# Nanobody changes against a helix-turn-helix protein

The target is a helix-turn-helix type 11 domain-containing protein from Candidatus Woesearchaeota.

Target sequence, possibly a single domain: MGQRDIIDFLKRSRSKWFNASEIASKLNLSVGSVLACLRRLRKSKLIDFRSQMTKAGMVYKNVFVYKFRKPK

Starting nanobody, numbered sequentially rather than by an antibody scheme: QVQLQESGGGLVQAGGSLRLSCTYSGQTSSIKFMGWFRQAPGKERETVATIITGEGIIQYADAVKGRFTISRDNAKDTVYLEMNSLKPEDTAVYYCASSPNVDDDVVELNWGQGTQVTVSS

Predicted starting complex, target first:
């Protein structure tokens, strides 16, 4: 489980936003492992993230989406 | 459980300003994520602004950056949305929502009842 692998994936598509399930699928990792890494990356301010609404039936839910953050 | 109540909506002319308030009560120490969301007639609900409370991280939708400001007053158990330079496309019901969970992929939200904002040209 590598934070570097996630950063490198996001860097390859630096204009796009991805949810954790998409990242997990592309890297062939469990969603749980990816979420743990994303939490660490978020807290270290190494990636961008934002809320996106998704709908299941009549219920709106929150999905976080993540994007490569360019170095300062 | 957490209860949320929005207020401060109303009718305002384009270019005007409004401040929305969301008071929260109940098991509020469990709140990890709060935000403002909106739903225009015939459209899907969308994110406007969010706060991750413990980390102090704030995010805005692109359409409102520079015009809207989210803030939180812990002493009053209130989160605000200051809306400036309002446009007719900002017309919507505005909802406050919260969650005790910021670490899962998909998170259910605890919703308020909403407050109507109408921006006339």
């Amino acid at each position: 489980m590598g934070q570097r692998d996630i950063i490198d994936f996001l860097k390859r598509s630096r204009s796009k936003w991805f949810n954790a399930s998409e990242i997990a699928s592309k890297l062939n990792l469990s969603v749980g492992s990816v979420l743990a890494c994303l939490r660490r990356l978020r807290k270290s301010k190494l990636i961008d993230f934002r809320s996106q609404m998704t709908k299941a039936g009549m219920v709106y839910k929150n999905v976080f989406v993540y994007k490569f953050r360019k170095p300062k | 459980q957490v209860q949320l109540q929005e207020s401060g909506g109303g009718l305002v002319q384009a270019g005007g300003s409004l401040r929305l308030s969301c008071t929260y009560s109940g098991q509020t120490s469990s709140i990890k994520f709060m935000g403002w969301f909106r739903q225009a007639p015939g459209k899907e609900r969308e994110t406007v602004a969010t706060i991750i409370t413990g980390e102090g991280i704030i995010q805005y939708a692109d359409a409102v950056k520079g015009r809207f400001t989210i803030s939180r007053d812990n002493a009053k158990d209130t989160v605000y949305l200051e809306m400036n330079s309002l446009k007719p496309e900002d017309t919507a019901v505005y909802y406050c929502a919260s969650s005790p969970n910021v670490d899962d992929d998909v998170v259910e939200l605890n919703w308020g009842q909403g407050t109507q904002v109408t921006v006339s040209s």

All structures and binding effects described here come from computation, not from measurement.

## Step 1: p.Asp105Val

What happens when the binder's Asp105, in CDR3, becomes valine?

Prediction: The variant outperforms the starting design in silico and becomes the running best. Aspartate hydrogen-bonds to target Ser21 and rests against Leu35. Valine gives up that bond, packs against Asn19, Ser21 and Leu35, and makes a backbone hydrogen bond with target Phe64. Binder Val107 also gains contact with Phe64, while Val106 leaves target Val63. A nonpolar side chain probably settles into this partly hydrophobic patch more easily than a charged one.

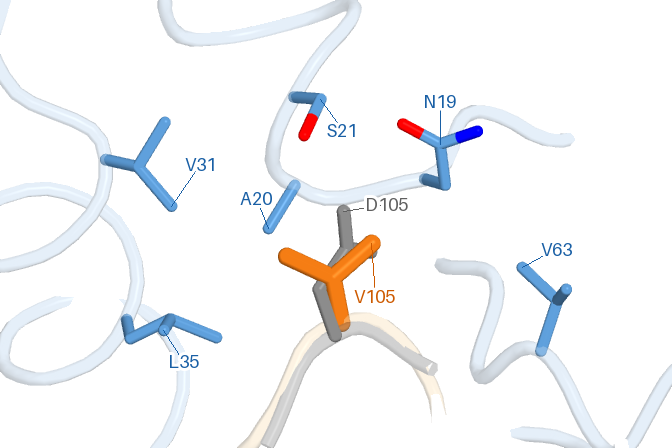
p.Asp105Val near target Asn19, Ser21 and Leu35, with the old side chain gray, the new one orange and target residues blue. These views use one predicted model apiece and draw its polar contacts as dashes; the discussion ignores those that don't recur across predictions.

## Step 2: p.Val107Pro

How does proline fare at CDR3 position 107?

Prediction: It underperforms the running best in silico by a wide margin. Valine packs against target Asn62 and Phe64 and shares a backbone hydrogen bond with Asn62. Proline keeps only the Phe64 contact. Lacking an amide hydrogen, it probably cannot pair with this target strand.

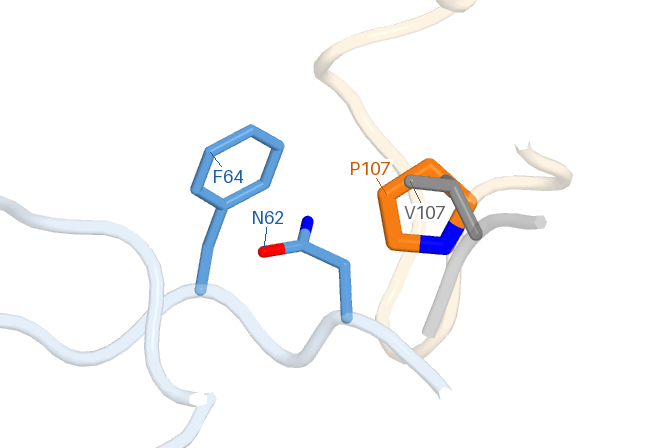
p.Val107Pro with target Asn62 and Phe64.

## Step 3: p.Phe33Thr

What follows from replacing Phe33 in CDR1 with threonine?

Prediction: The design badly underperforms the running best in silico. Phenylalanine lies against target Ser51 and Phe64, whereas threonine yields no reliable model of the complex. A small polar side chain probably cannot replace the ring's broad surface.

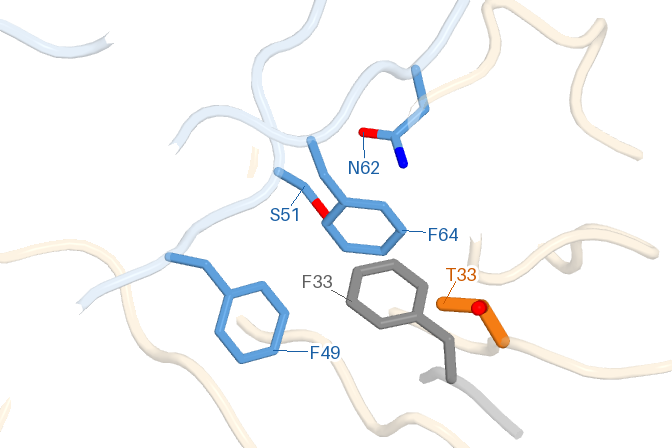
p.Phe33Thr with target Ser51, Asn62 and Phe64.

## Step 4: p.Asp104Gly

What does glycine do in place of Asp104 in CDR3?

Prediction: This change underperforms the running best in silico. Aspartate only grazes target Leu35 and Phe64, and glycine grazes Leu35 alone. Elsewhere, binder Thr47 loses its hydrogen bond to the backbone of target Ser51. With so little direct contact at stake, the cost may come from a more flexible loop.

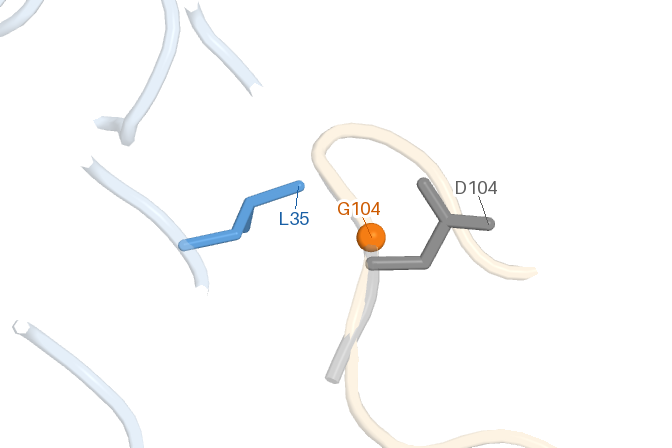
p.Asp104Gly beside target Leu35.

## Step 5: p.Asp104Asn

And if the same aspartate becomes asparagine?

Prediction: The variant roughly matches the running best in silico and is not kept. Like glycine, asparagine brushes only target Leu35, so the missing Phe64 contact is unlikely to explain glycine's result. A side chain of this size seems to matter more than its charge.

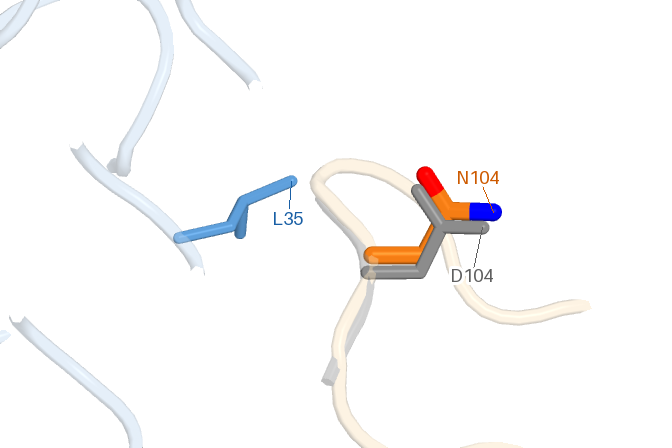
p.Asp104Asn beside target Leu35.

## Step 6: p.Thr50Arg

How does the design respond to arginine at CDR2 position 50?

Prediction: It severely underperforms the running best in silico. Threonine sits just within reach of target Ser51, and with arginine the binder has no dependable placement. The long, charged side chain may crowd this part of the interface.

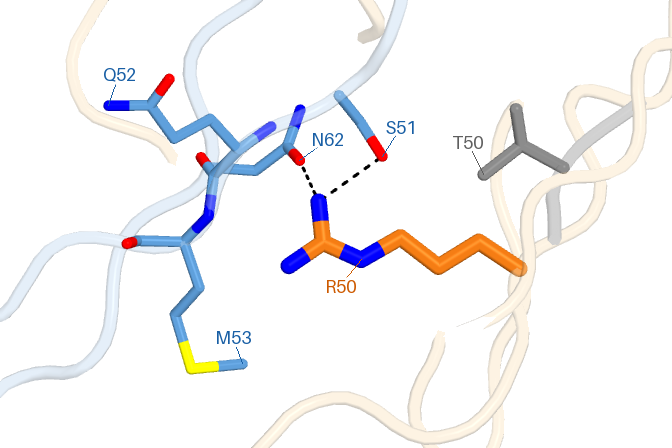
p.Thr50Arg with target Ser51, Gln52, Met53 and Asn62.

## Step 7: p.Leu109Phe

What is the effect of exchanging Leu109 in CDR3 for phenylalanine?

Prediction: In silico, phenylalanine greatly underperforms the running best. Both side chains pack against target Asn62, so the contacts do not explain the drop. The rigid ring may fit the space less well.

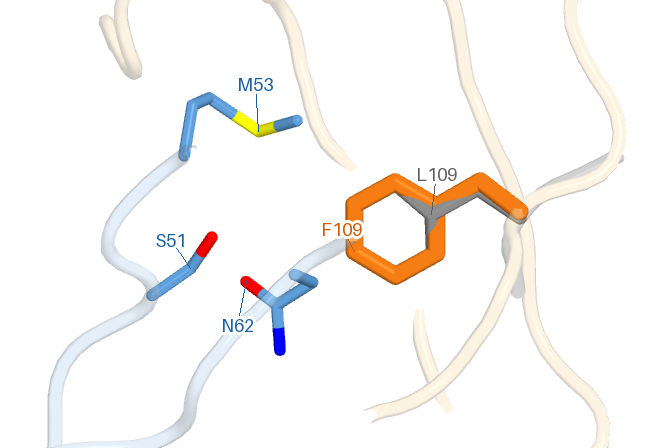
p.Leu109Phe with target Ser51, Met53 and Asn62.

## Step 8: p.Phe33Trp

What does tryptophan bring to CDR1 position 33?

Prediction: It performs about as well as the running best in silico, and Phe33 stays. Tryptophan preserves the packing against target Ser51 and Phe64 and also reaches Asn62. Either aromatic side chain appears to cover this surface adequately.

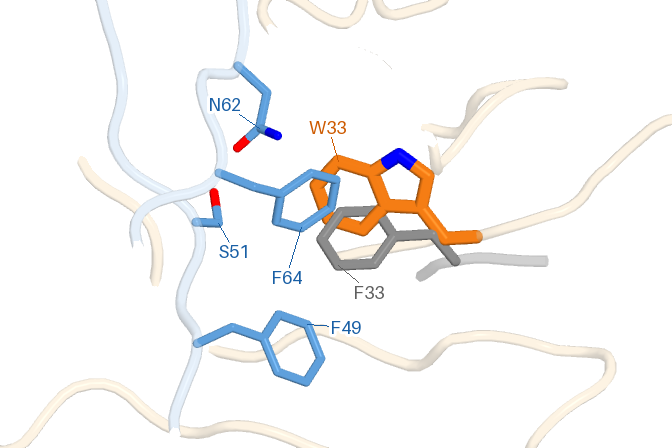
p.Phe33Trp with target Ser51, Asn62 and Phe64.

## Step 9: p.Gln59Glu

What comes of turning Gln59 in CDR2 into glutamate?

Prediction: The design is about level with the running best in silico, and the change is not adopted. Glutamine packs against target Phe49 and Arg50, while glutamate merely skims Phe49. Binder Asp62 gains a salt bridge with Arg50, which may offset the lost packing.

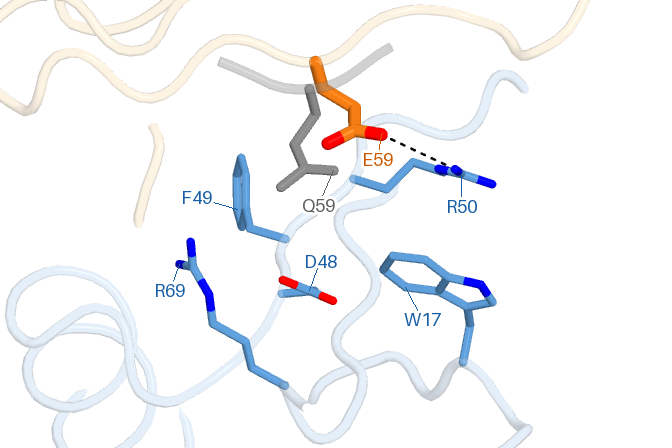
p.Gln59Glu with target Phe49 and Arg50.

## Step 10: p.Glu55Trp

How does tryptophan compare with glutamate at CDR2 position 55?

Prediction: Tryptophan underperforms the running best in silico, and heavily. Glutamate forms a salt bridge with target Arg42 and packs against Lys43. Tryptophan retains only the Lys43 contact, suggesting that bulk cannot replace negative charge beside this basic helix.

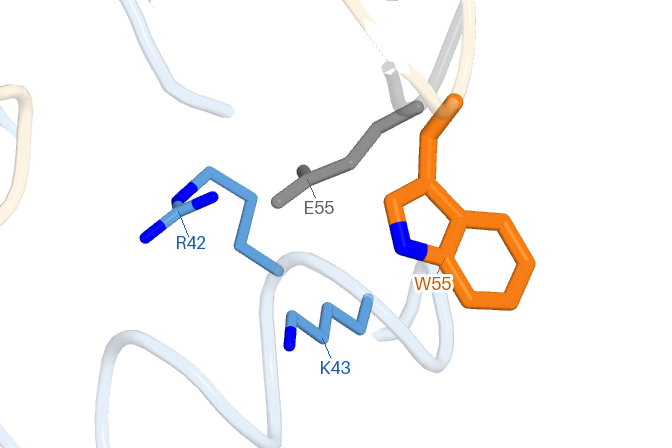
p.Glu55Trp with target Arg42 and Lys43.

## Step 11: p.Val105Thr

What if Val105 in CDR3 gives way to threonine?

Prediction: The result sharply underperforms the running best in silico. Valine's packing on target Asn19, Ser21 and Leu35 and its backbone bond with Phe64 are replaced by glancing contacts across the patch. Binder Val106 regains target Val63, but that is not enough. Threonine has nearly valine's shape, so its polar hydroxyl is the likely problem, in keeping with valine's advantage over aspartate.

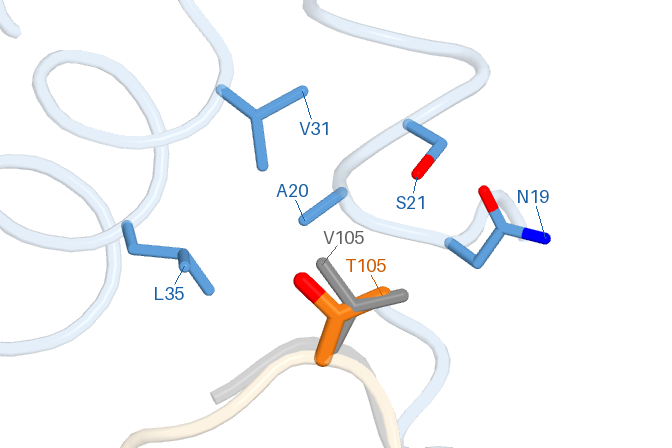
p.Val105Thr with target Asn19, Ser21, Val31 and Leu35.

## Step 12: p.Glu55Pro

Where does proline at CDR2 position 55 leave the design?

Prediction: It too strongly underperforms the running best in silico. Proline makes no lasting contact with the target, losing both the Arg42 salt bridge and the Lys43 packing. The missing salt bridge, shared with the tryptophan variant, is the simplest explanation.

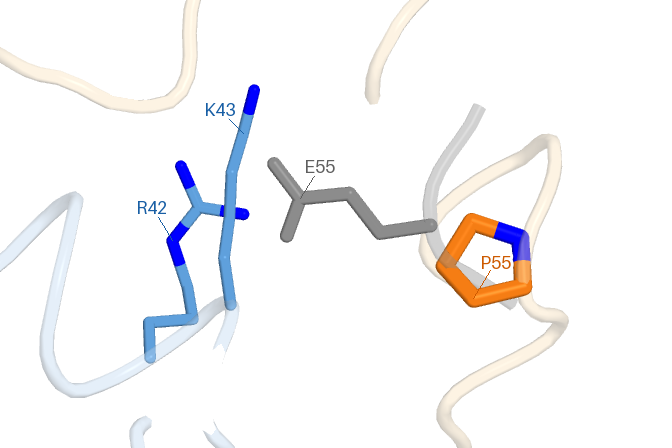
p.Glu55Pro with target Arg42 and Lys43.

## Step 13: p.Asn101Leu

What happens with leucine instead of Asn101 in CDR3?

Prediction: The variant markedly underperforms the running best in silico. Either residue only brushes target Phe64, and the losses lie elsewhere. Binder Thr47 loses its packing and backbone-directed hydrogen bond at target Ser51, and binder Ile57 leaves target Arg42. Asparagine may support a loop shape that seats the whole binder.

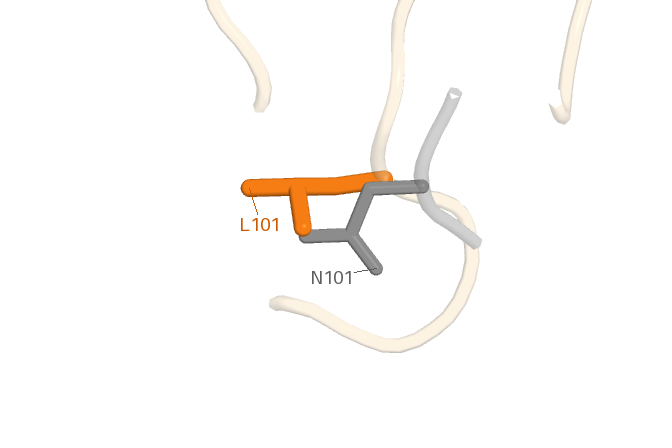
p.Asn101Leu, with no target residue close enough to be drawn.

## Step 14: p.Ile52Leu

How do isoleucine and leucine compare at CDR2 position 52?

Prediction: Leucine roughly ties with the running best in silico, so Ile52 remains. Both pack against target Arg42 and Phe49. Hydrophobic bulk seems to count for more here than the position of the branch.

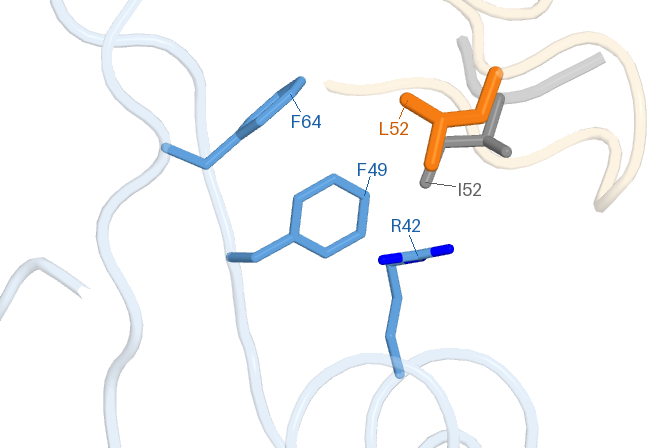
p.Ile52Leu with target Arg42 and Phe49.

## Step 15: p.Thr53Val

What does swapping Thr53 in CDR2 for valine do?

Prediction: This design outperforms the running best in silico and takes its place, with Val105 retained. Neither threonine nor valine touches the target consistently, so contacts do not account for the gain. Replacing the hydroxyl with a methyl group may improve packing within the binder.

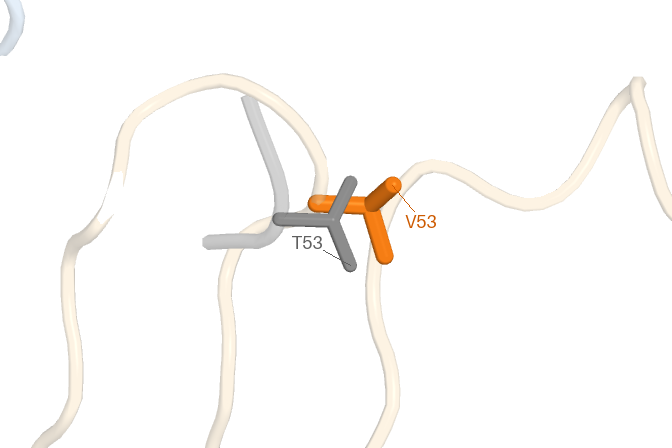
p.Thr53Val, with no target residue near enough to be shown.

## Step 16: p.Phe33Lys

How does lysine do at CDR1 position 33?

Prediction: It drastically underperforms the new running best in silico. Phenylalanine now packs against target Asn62 and Phe64, while lysine leaves the binding arrangement uncertain. A flexible, charged chain is probably a poor substitute for a flat ring.

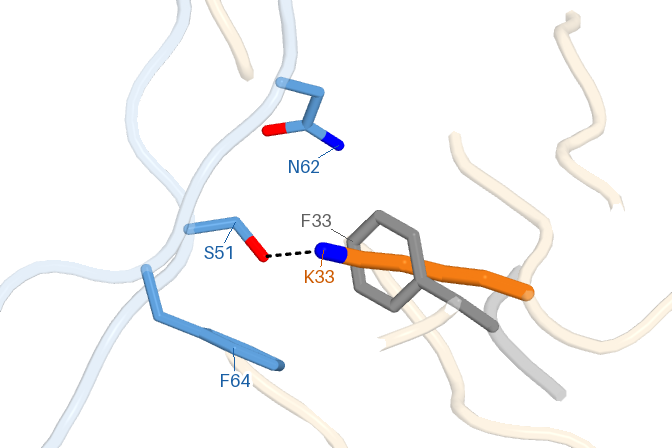
p.Phe33Lys with target Ser51, Asn62 and Phe64.

## Step 17: p.Leu109Pro

What results from placing proline at CDR3 position 109?

Prediction: In silico, the design underperforms the running best by a large amount. Leucine's packing on target Asn62 gives way to faint contact with Tyr60 and Lys61. In the binder's framework, Glu44 loses its packing and Arg45 its backbone hydrogen bond with target Tyr60, and Thr47 loses its bond to the Ser51 backbone. Binder Ile52, Asp103 and Glu108 gain contacts with target Phe64, Leu35 and Val59, respectively, which suggests a shifted binder. Together with the phenylalanine result, this points to a need for leucine's particular shape.

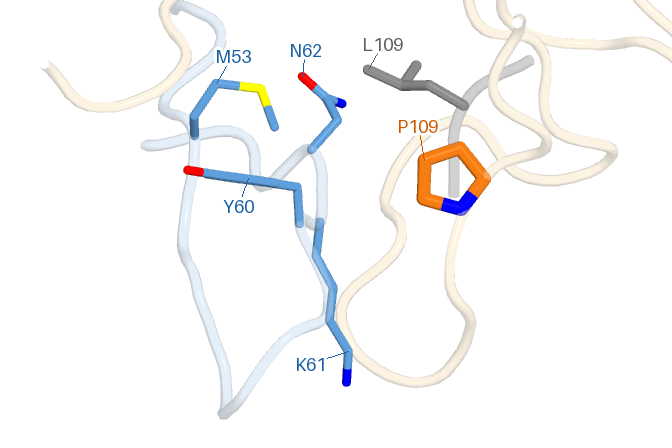
p.Leu109Pro with target Tyr60, Lys61 and Asn62.

## Step 18: p.Phe33Ile

What happens when Phe33 in CDR1 becomes isoleucine?

Prediction: Isoleucine substantially underperforms the running best in silico. In place of phenylalanine's packing on target Asn62 and Phe64, there is no trustworthy modelled complex. Hydrophobicity alone seems insufficient, since only tryptophan matches phenylalanine among the replacements tried.

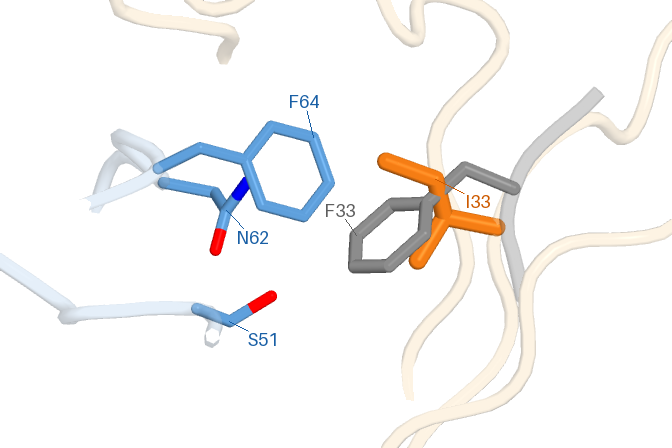
p.Phe33Ile with target Ser51, Asn62 and Phe64.

## The overall best design

The design from step 15, carrying p.Asp105Val and p.Thr53Val, far outperforms the starting nanobody in silico, and its interface is modelled with confidence.

Final sequence: QVQLQESGGGLVQAGGSLRLSCTYSGQTSSIKFMGWFRQAPGKERETVATIIVGEGIIQYADAVKGRFTISRDNAKDTVYLEMNSLKPEDTAVYYCASSPNVDDVVVELNWGQGTQVTVSS

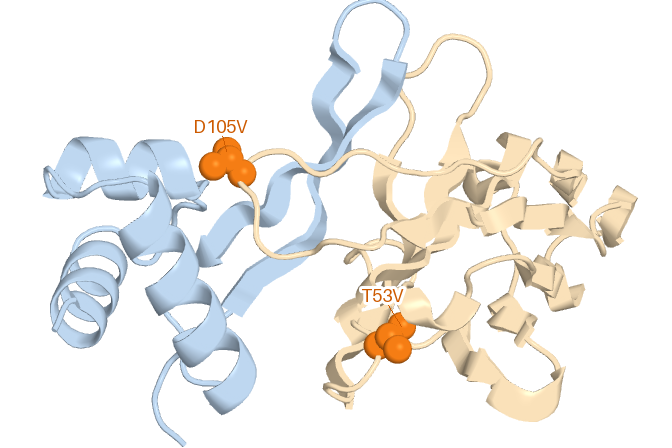
The final complex, with the target pale blue, the binder pale orange and the side chains changed by p.Asp105Val and p.Thr53Val as orange spheres.

## What this target wants from a binder

Along the target's strands, the predictions favor an aromatic residue at binder position 33 against Asn62 and Phe64, a backbone at 107 that can hydrogen-bond to Asn62, and leucine at 109. Isoleucine or leucine at 52 covers target Phe49 and Arg42.

On the helices, they favor negative charge facing target Arg42, supplied by binder Glu55 and the untested Asp103. They also favor nonpolar valine at binder position 105, whose packing in the final model centres on target Ser21. With little or no direct contact, binder Val53, Asn101 and aspartate or asparagine at 104 may help by shaping the loops.

Other modelled contacts come from residues that are never varied. Binder Gln39, Glu44, Arg45 and Trp111 surround target Tyr60, binder Phe37 and Trp111 pack on Met53, and binder Thr47 hydrogen-bonds to Ser51. Binder Glu44 and Glu108 form salt bridges with target Lys55 and Lys61, respectively.

In the binder, the predictions argue against nonaromatic residues at 33, arginine at 50, removing the charge at 55, leucine at 101, glycine at 104, polar residues at 105, proline at 107, and proline or phenylalanine at 109.